Q: The target is a rhodanese domain-containing protein: MIRAGLAALMLMAGPVAAQGVAEPEGYRGEPYRAPVPETLAGAVVVDAMAAHVLWQGGEVAFVDVLPRAPKPANLPAGTIWREKPRLSIPGAVWLPNTGYERIAPETEAYLRDGLAEVTGGDPGHPVLFFCLEDCWMSWNAAKRALEMGYTEVYWFPDGTDGWDFEDYPLEKVEARAGEPGT

The starting nanobody, numbered sequentially like the target, is: QVQLQESGGGLVQAGGSLRLSCTTSGLTDSIRGISWFRQAPGEEREFVGAIFFGTENTDYADSVKGRFTISRDNAKNTFYLQMNSLKTEDTAVYYCAAKDFIVSTSFKREIYWGQGTQVTVSS

This is the structural model for those sequences.
């Protein structure tokens, strides 16, 4: 019986074990669309159903940190480039580009001001960060919030992909005013 | 047992097309989608795209949007990555993956990876 050959190949990957992704000491750089850790030290990690319960409660500030799509370089003169609408969790505040490894002082101020607005300046106010599945932007932004002194930080790693899978509602969102370069 | 096997990799000229397949078995109701990742030598594994069950919505990395398309066959056991307008920077081992969310007292995921298939794009 040649089942041994198949069994040997099937055993190679220890098939139930996933490769863990370690938390970096600092912020994550490129590539940002990549497998993310299961954890963020100091934050509470939630799946879509837990995020939905928090959303229904109405007390948690939902912060979307999906970056803007890069504008194509060297567009012909007179070309109108249009971004796709961001469909996000209803009531979320969108602070694009605040989840990069390194952010300019004006982008840091944009994140700081946005968080202060949605929390009423209270570092104890609950805040939840998200973008897409396999998207480090939300991990980085949540870590920044922790380092800014926010004490009740949720990280929703599946983001709008997980939310949409559960058929929870989505709505178009505009970036909060004051985005650098606008 | 959740199992995934990629196929269809090979050598292709820049500007060309290639279709990868991910044959799956044992998908459970707690698996919410199939994702494609890729890894070039010396690089970290990076997201390429995903298809989510139920809605069948797709998502793509910016680097492949408009060039790559994920689809599912009618039998729902095989997933495809159609790669068009290939560039030399698309050279990598391509993996499909399924995430199994274990509902328990804590948030846990099991990620099942295929063995990978090599795609080489020559200039």
């Amino acid at each position: 019986m040649i089942r041994a050959g198949l069994a040997a190949l099937m055993l190679m990957a220890g098939p139930v074990a996933a490769q863990g992704v370690a938390e970096p000491e600092g912020y994550r750089g490129e590539p940002y669309r990549a497998p993310v850790p299961e954890t963020l030290a100091g934050a509470v990690v939630v799946d879509a159903m837990a995020a939905h319960v928090l959303w229904q409660g109405g007390e948690v500030a939902f912060v979307d940190v999906l970056p803007r799509a890069p504008k194509p370089a060297n567009l012909p003169a007179g070309t109108i480039w249009r971004e796709k609408p961001r469909l996000s969790i209803p009531g979320a505040v969108w602070l694009p580009n605040t989840g990069y490894e390194r952010i300019a002082p004006e982008t840091e101020a944009y994140l700081r001001d946005g968080l202060a607005e949605v929390t009423g300046g209270d570092p104890g106010h609950p805040v939840l960060f998200f973008c897409l599945e396999d998207c480090w932007m939300s991990w980085n932004a949540a870590k920044r919030a922790l380092e800014m002194g926010y004490t009740e930080v949720y990280w929703f790693p599946d983001g709008t992909d997980g939310w949409d899978f559960e058929d929870y509602p989505l709505e178009k969102v505009e970036a909060r005013a004051g985005e650098p370069g606008t | 047992q959740v199992q995934l096997q990629e196929s269809g990799g090979g050598l292709v000229q820049a500007g060309g097309s290639l279709r990868l397949s991910c044959t799956t078995s044992g998908l459970t109701d707690s698996i919410r989608g199939i994702s494609w990742f890729r890894q070039a030598p010396g690089e970290e594994r990076e997201f390429v795209g995903a298809i989510f069950f139920g809605t069948e919505n797709t998502d793509y990395a910016d680097s492949v949007k408009g060039r790559f398309t994920i689809s599912r066959d009618n039998a729902k056991n095989t997933f495809y990555l159609q790669m068009n307008s290939l560039k030399t920077e698309d050279t990598a081992v391509y993996y499909c993956a399924a995430k199994d969310f274990i509902v328990s007292t804590s948030f846990k995921r099991e990620i099942y990876w295929g063995q990978g298939t090599q795609v080489t794009v020559s200039s």

A: All structures and outcomes here come from computed predictions, not from measurements of binding.

Q: What happens in the first round, with N57L in CDR2 and F107M in CDR3?

A: The pair is predicted to bind far worse, so the starting design stays. Originally, the binder's Asn57 hydrogen-bonds to the target's Asp164, and its Phe107 rests against the target's Asp47. The variant has no reliable pose. Leucine's side chain cannot hydrogen-bond and methionine lacks a flat ring, so either could be responsible.

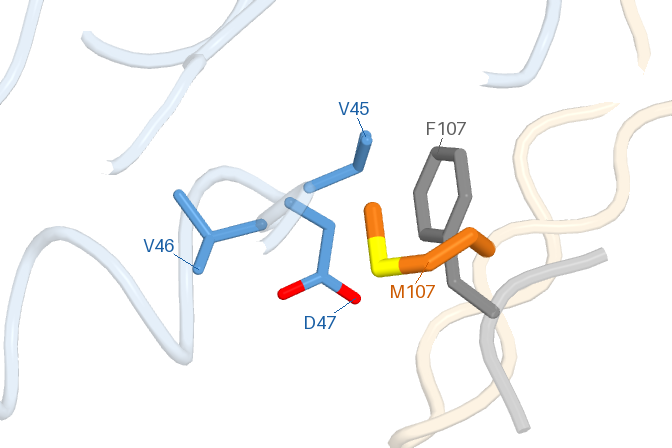
F107M near the target's Val45, Val46 and Asp47, with the old side chain gray, the new one orange and target residues blue. Here and below, any dashes link polar atoms that lie close in one sampled model; the description keeps to bonds found in a majority of the models.

Q: What about T55L in CDR2 with K99T in CDR3?

A: This variant is predicted to bind much worse, and it cannot be placed with confidence. The binder's Thr55 only grazes the target's Asp164, but its Lys99 forms salt bridges with the target's Glu133 and Asp134. Threonine is short and neutral, which makes the loss of lysine the likelier cause.

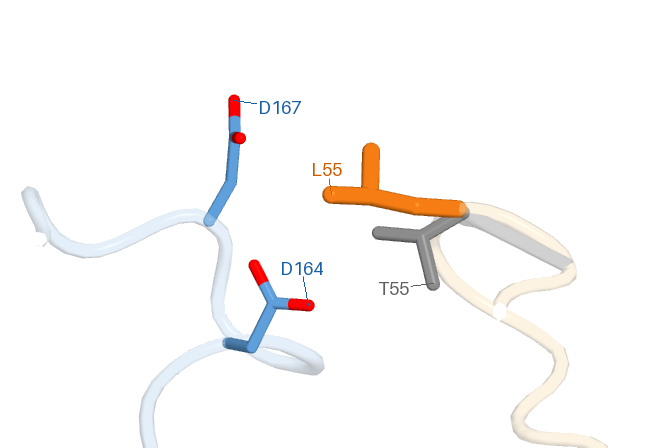
T55L near the target's Asp164 and Asp167, with the variant laid onto the earlier pose.

Q: And F53W alone, in CDR2?

A: It is predicted to bind far worse. The binder's Phe53 brushes the target's Phe165, whereas tryptophan makes no consistent contact. The larger ring may fit the loop poorly, but losing so faint a contact does not explain so large a drop.

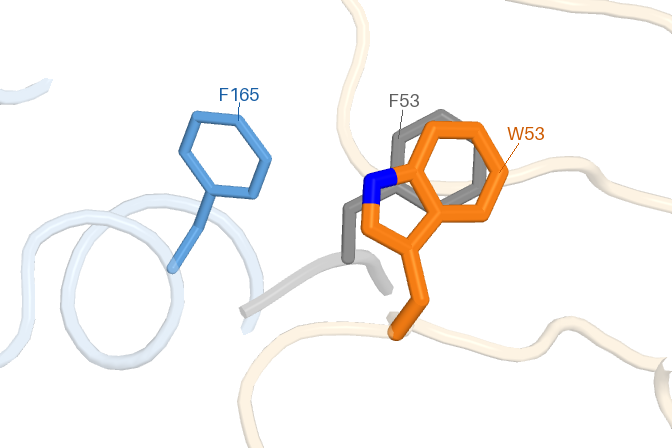
F53W beside the target's Phe165.

Q: How does F52V/T55S, both in CDR2, fare?

A: It is predicted to bind worse, and the pose shifts. The binder's Phe52 lies against the target's Asp161, while valine meets the target's Phe165 instead. Ser55 turns threonine's light touch on the target's Asp164 into a hydrogen bond. That bond may not make up for the missing ring, though the two effects cannot be separated.

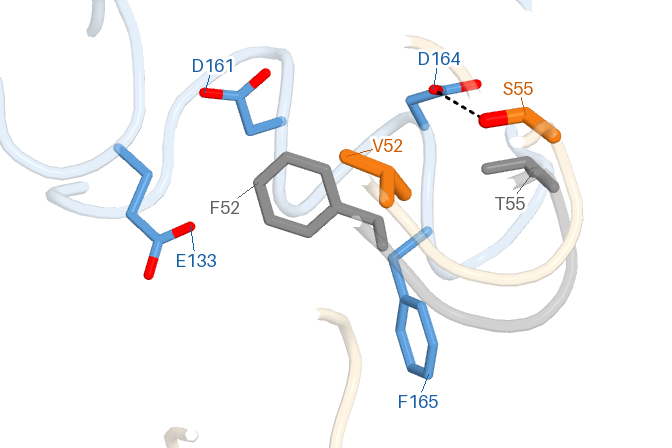
F52V/T55S with the target's Glu133, Asp161, Asp164 and Phe165.

Q: What comes of D59I in CDR2 together with F107M?

A: The pair is predicted to bind far worse, with no dependable pose. The binder's Asp59 forms a salt bridge with the target's Arg33, although it also sits near the like-charged Asp161. Isoleucine removes the attraction along with the repulsion. Since the ring that meets the target's Asp47 goes too, neither mutation can be blamed alone.

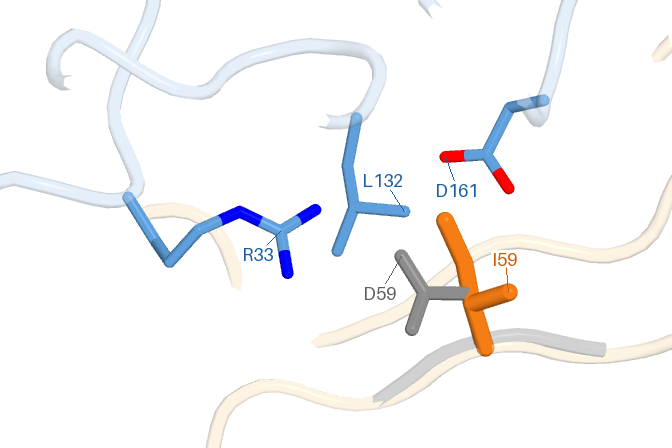
D59I near the target's Arg33, Leu132 and Asp161, with the variant laid onto the earlier pose.

Q: What does F107I/Y112R do in CDR3?

A: It is predicted to bind worse, so the starting design is still the best design so far. The binder's Ile107 keeps phenylalanine's contact with the target's Asp47 and adds Val46. Neither tyrosine nor arginine at binder position 112 steadily touches the target. The contacts do not account for the decline.

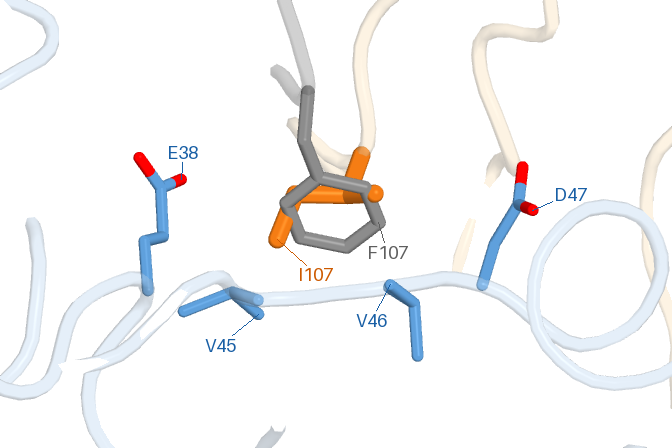
F107I with the target's Glu38, Val45, Val46 and Asp47.

Q: And F101P/V103R, in the same loop?

A: This pair is predicted to bind better and becomes the best design so far. The binder's Val103 has no regular partner, but arginine reaches the target's Glu166 and forms a salt bridge. Pro101 gives up phenylalanine's faint contact with the target's Asp158. A positive charge suits this acidic surface, and proline may stiffen the loop, so either could contribute.

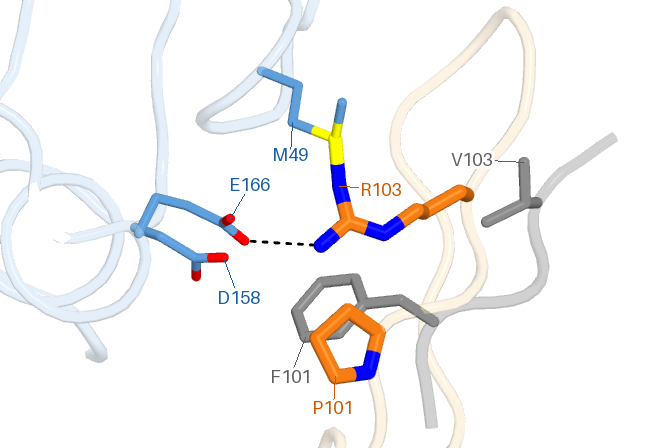
F101P/V103R with the target's Met49, Asp158 and Glu166.

Q: What follows from adding S104G in CDR3?

A: The result is predicted to bind better, so Gly104 is carried forward with Pro101 and Arg103. The binder's Ser104 makes no lasting contact, and glycine only skims the target's Asp47. That hardly explains the gain. Glycine allows backbone angles that other residues disfavor, which may help the loop settle.

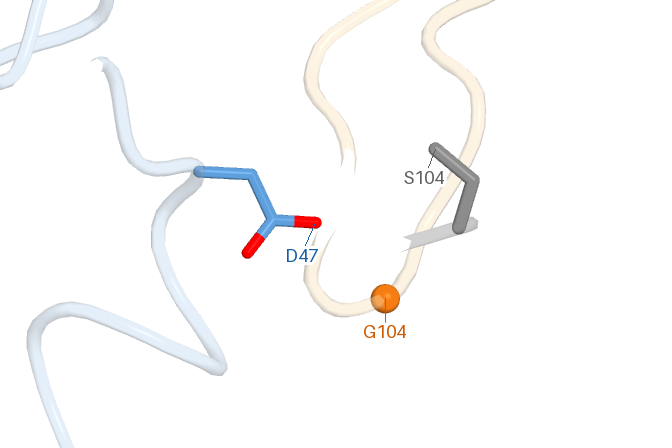
S104G near the target's Asp47.

Q: How about R32T in CDR1 with F52N in CDR2?

A: They are predicted to bind far worse and are dropped. In the best design so far, the binder's Arg32 forms salt bridges with the target's Glu133 and Asp158 and leans on Phe165. The variant adopts a different pose, where Thr32 has no steady partner and Asn52 meets the target's Met49, replacing phenylalanine's contact with Asp161. Two smaller side chains may leave too little surface to hold the original arrangement.

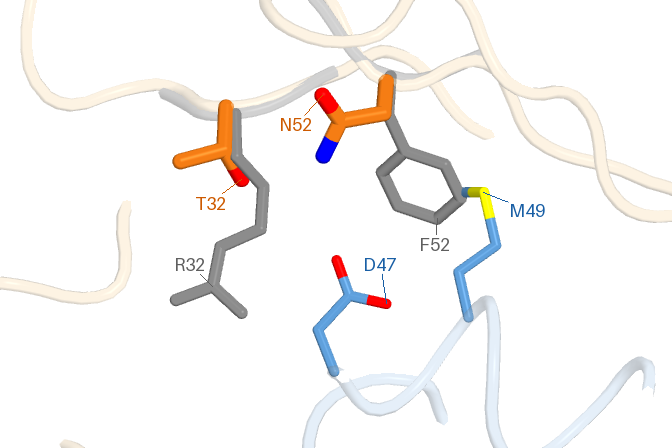
R32T/F52N near the target's Asp47 and Met49, with the old binder laid onto the new pose.

Q: What does I102R do by itself in CDR3?

A: It is predicted to bind much worse. The binder's Ile102 has no stable target contact, whereas arginine hydrogen-bonds to the backbone of the target's Pro37, touches Pro157 and forms a salt bridge with Asp158. Elsewhere, the binder's Arg109 gains a salt bridge to the target's Glu133, while its Phe107 loses Pro157. These mostly added contacts do not explain the result. Isoleucine may support the loop's own shape.

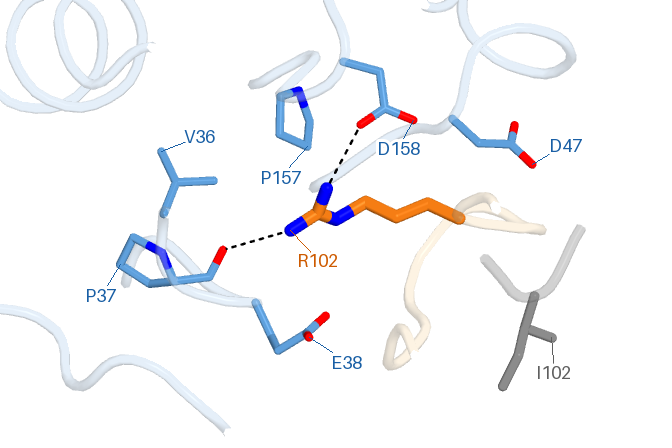
I102R with the target's Pro37, Pro157, Asp158 and nearby residues, with the old binder laid onto the new pose.

Q: And R32F in CDR1 with R103L in CDR3?

A: That combination is predicted to bind far worse, in a different pose. The binder's Phe32 lands on the target's Pro90 and Gly91, instead of arginine's partners Glu133, Asp158 and Phe165. Leu103 merely grazes the target's Glu117 and Gly120, where arginine had met Met49 and paired with Glu166. Removing two positive charges at once may weaken the attraction to the acidic site.

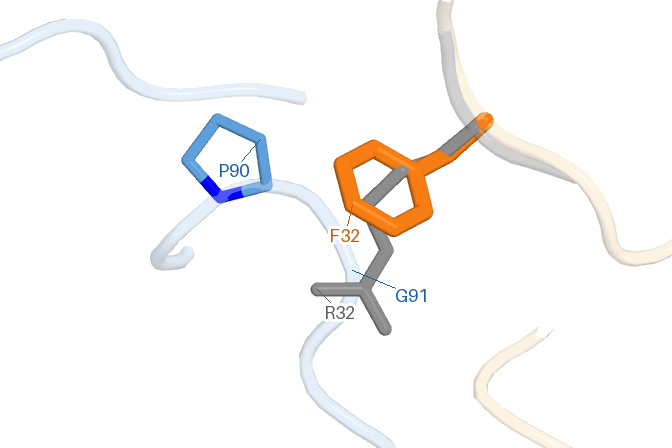
R32F near the target's Pro90 and Gly91, with the old binder laid onto the new pose.

Q: What is the outcome for I31M in CDR1 with K99H in CDR3?

A: It is predicted to bind far worse, and no convincing pose emerges. The binder's Ile31 has only a glancing contact with the target's Phe165. Histidine is shorter than lysine and mostly uncharged at neutral pH, so it probably cannot replace Lys99 at the target's Glu133 and Asp134.

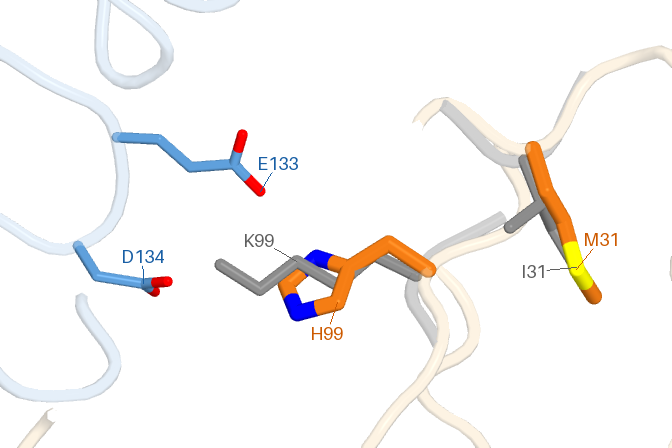
I31M/K99H near the target's Glu133 and Asp134, with the variant laid onto the earlier pose.

Q: What about F52Q in CDR2 with R109Y in CDR3?

A: The variant is predicted to bind much worse and docks differently. The binder's Arg109 has a backbone hydrogen bond involving the target's Glu38 and a salt bridge with Asp158, while Tyr109 hydrogen-bonds to Asp164 instead. Gln52 trades phenylalanine's contact with the target's Asp161 for a hydrogen bond to the Glu166 backbone. These new bonds apparently cannot replace the ring and the charge.

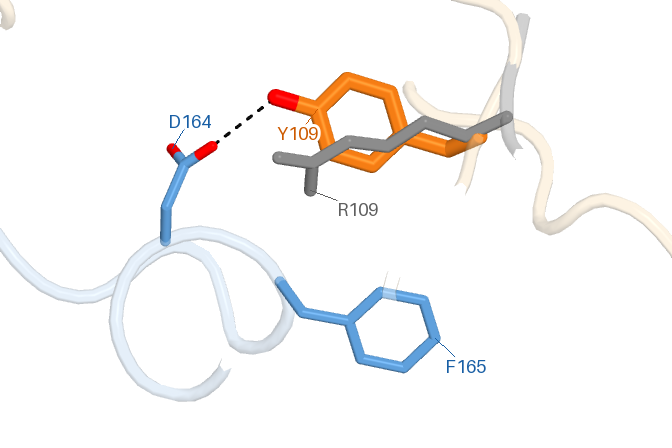
R109Y near the target's Asp164 and Phe165, with the old binder laid onto the new pose.

Q: How does F53L in CDR2 do with K99I in CDR3?

A: It is predicted to bind far worse, with an uncertain pose. The binder's Phe53 only skirts the target's Phe165, while isoleucine cannot supply Lys99's salt bridges to the target's Glu133 and Asp134. All three lysine replacements fare this way, which suggests the charge matters, although each comes with a second mutation.

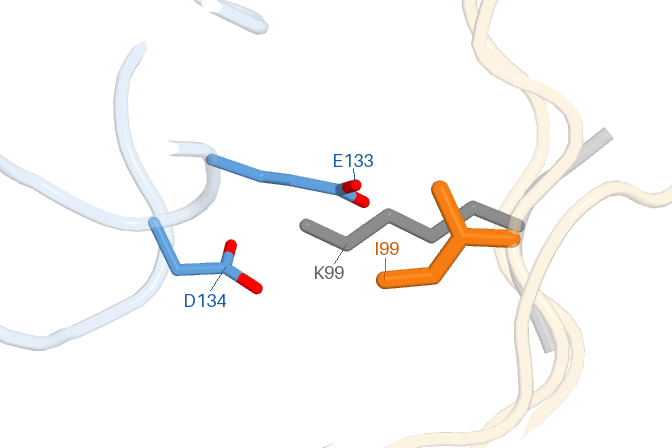
K99I near the target's Glu133 and Asp134, with the variant laid onto the earlier pose.

Q: And R32M in CDR1 with N57K in CDR2?

A: Together they are predicted to bind better, and both join the best design so far. The binder's Lys57 forms a salt bridge with the target's Asp164, where asparagine made a hydrogen bond. Met32 gives up arginine's salt bridges to the target's Glu133 and Asp158 but nestles against Glu133, Gly162 and Phe165. The pose shifts, and the binder's Arg103 loses its bridge to the target's Glu166. A long, flexible side chain may matter more than charge at position 32, though Lys57 could be driving the gain.

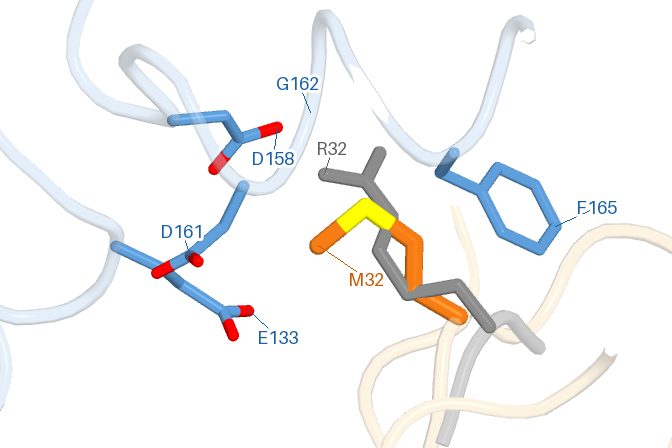
R32M with the target's Glu133, Asp158, Asp161, Gly162 and Phe165.

Q: What happens with I31T/G33S, both in CDR1?

A: They are predicted to bind far worse, leaving no trustworthy pose. The binder's Ile31 just brushes the target's Phe165, and its Gly33 has no steady contact, so the contacts explain little. Changing either neighbor of Met32 might distort the loop.

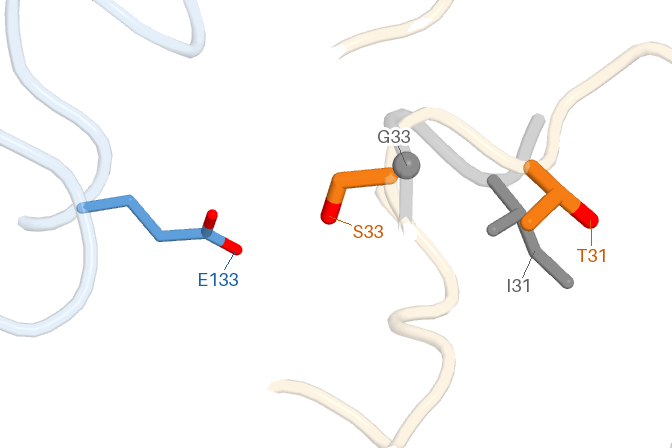
I31T/G33S near the target's Glu133, with the variant laid onto the earlier pose.

Q: And S30D in CDR1 with G54K in CDR2?

A: This pair is predicted to bind worse and is not kept. The binder's Asp30, like serine, only grazes the target's Phe165. Unlike glycine, Lys54 engages the target, lying against Phe165, hydrogen-bonding to its backbone and forming a salt bridge with Asp167. However, the binder's Met32 loses the target's Gly162, and its Phe107 loses Glu38. Those losses, or an added negative charge near an acidic surface, may outweigh the gains.

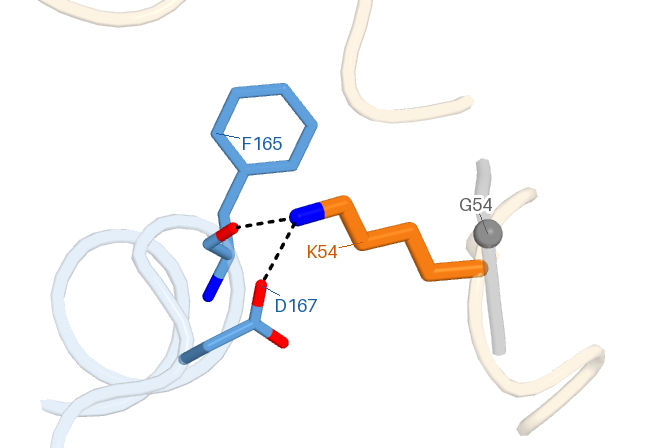
G54K with the target's Phe165 and Asp167.

Q: What does I31T in CDR1 do with I102R in CDR3?

A: It is predicted to bind far worse, so the best design so far stands. The binder's Thr31 keeps isoleucine's faint contact with the target's Phe165, and position 102 goes from no steady contact to brushing the target's Asp47. The pose shifts, and the binder's Arg103 regains its bridge to the target's Glu166. These contacts do not explain the drop, but I102R also fares poorly alone.

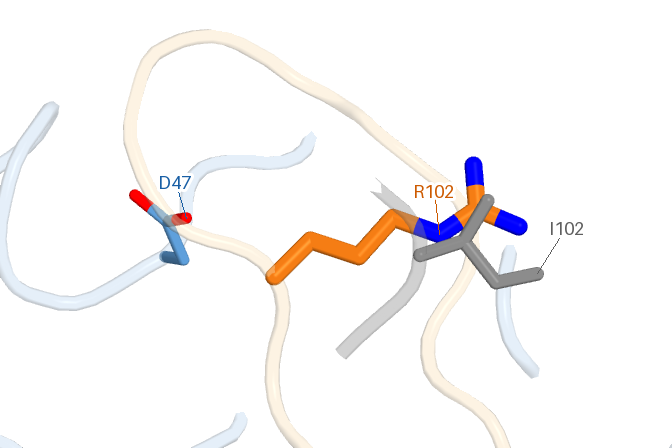
I102R near the target's Asp47, with the old binder laid onto the new pose.

Q: Which design is best overall?

A: The one carrying R32M/N57K/F101P/V103R/S104G. It is predicted to bind far better than the starting design, with a confidently modelled interface. Its sequence is: QVQLQESGGGLVQAGGSLRLSCTTSGLTDSIMGISWFRQAPGEEREFVGAIFFGTEKTDYADSVKGRFTISRDNAKNTFYLQMNSLKTEDTAVYYCAAKDPIRGTSFKREIYWGQGTQVTVSS

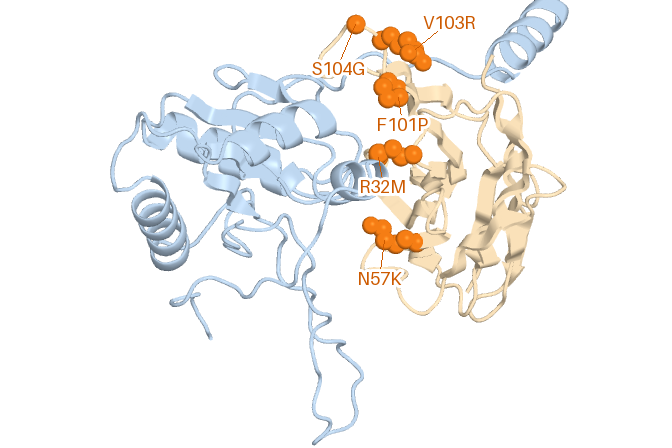
The final complex, with the target pale blue, the binder pale orange and side chains that differ from the start as orange spheres.

Q: What does this target want from a binder?

A: The predictions favor positive charges placed at particular acids: the binder's Lys99 at the target's Glu133 and Asp134, Lys57 at Asp164, and Arg109 at Asp158. Conversely, the binder's Asp59 and framework Glu44 pair with the target's Arg33 and Arg28.

They also favor large nonpolar side chains: the binder's Met32 against the target's Gly162 and Phe165, Phe52 against Asp161, and Phe107 across Glu38, Val45, Asp47, Pro157 and Asp158. In the framework, which no round alters, Phe37 and Trp113 meet the target's Pro35, and Phe47 meets Arg33. The binder's Phe47, Ser106 and Ile111 make backbone-to-backbone hydrogen bonds with the target's Arg33, Asp47 and Ala18, respectively. CDR3 does well with Gly104 and with the Pro101 and Arg103 pair.

The predictions disfavor Trp53 and Arg102 in the binder, each tested alone. From paired mutations only, they also argue against replacing its Ile31, Phe52, Lys99 or Phe107. An extra salt bridge is not enough to improve predicted binding, and residues that hardly touch the target can still matter.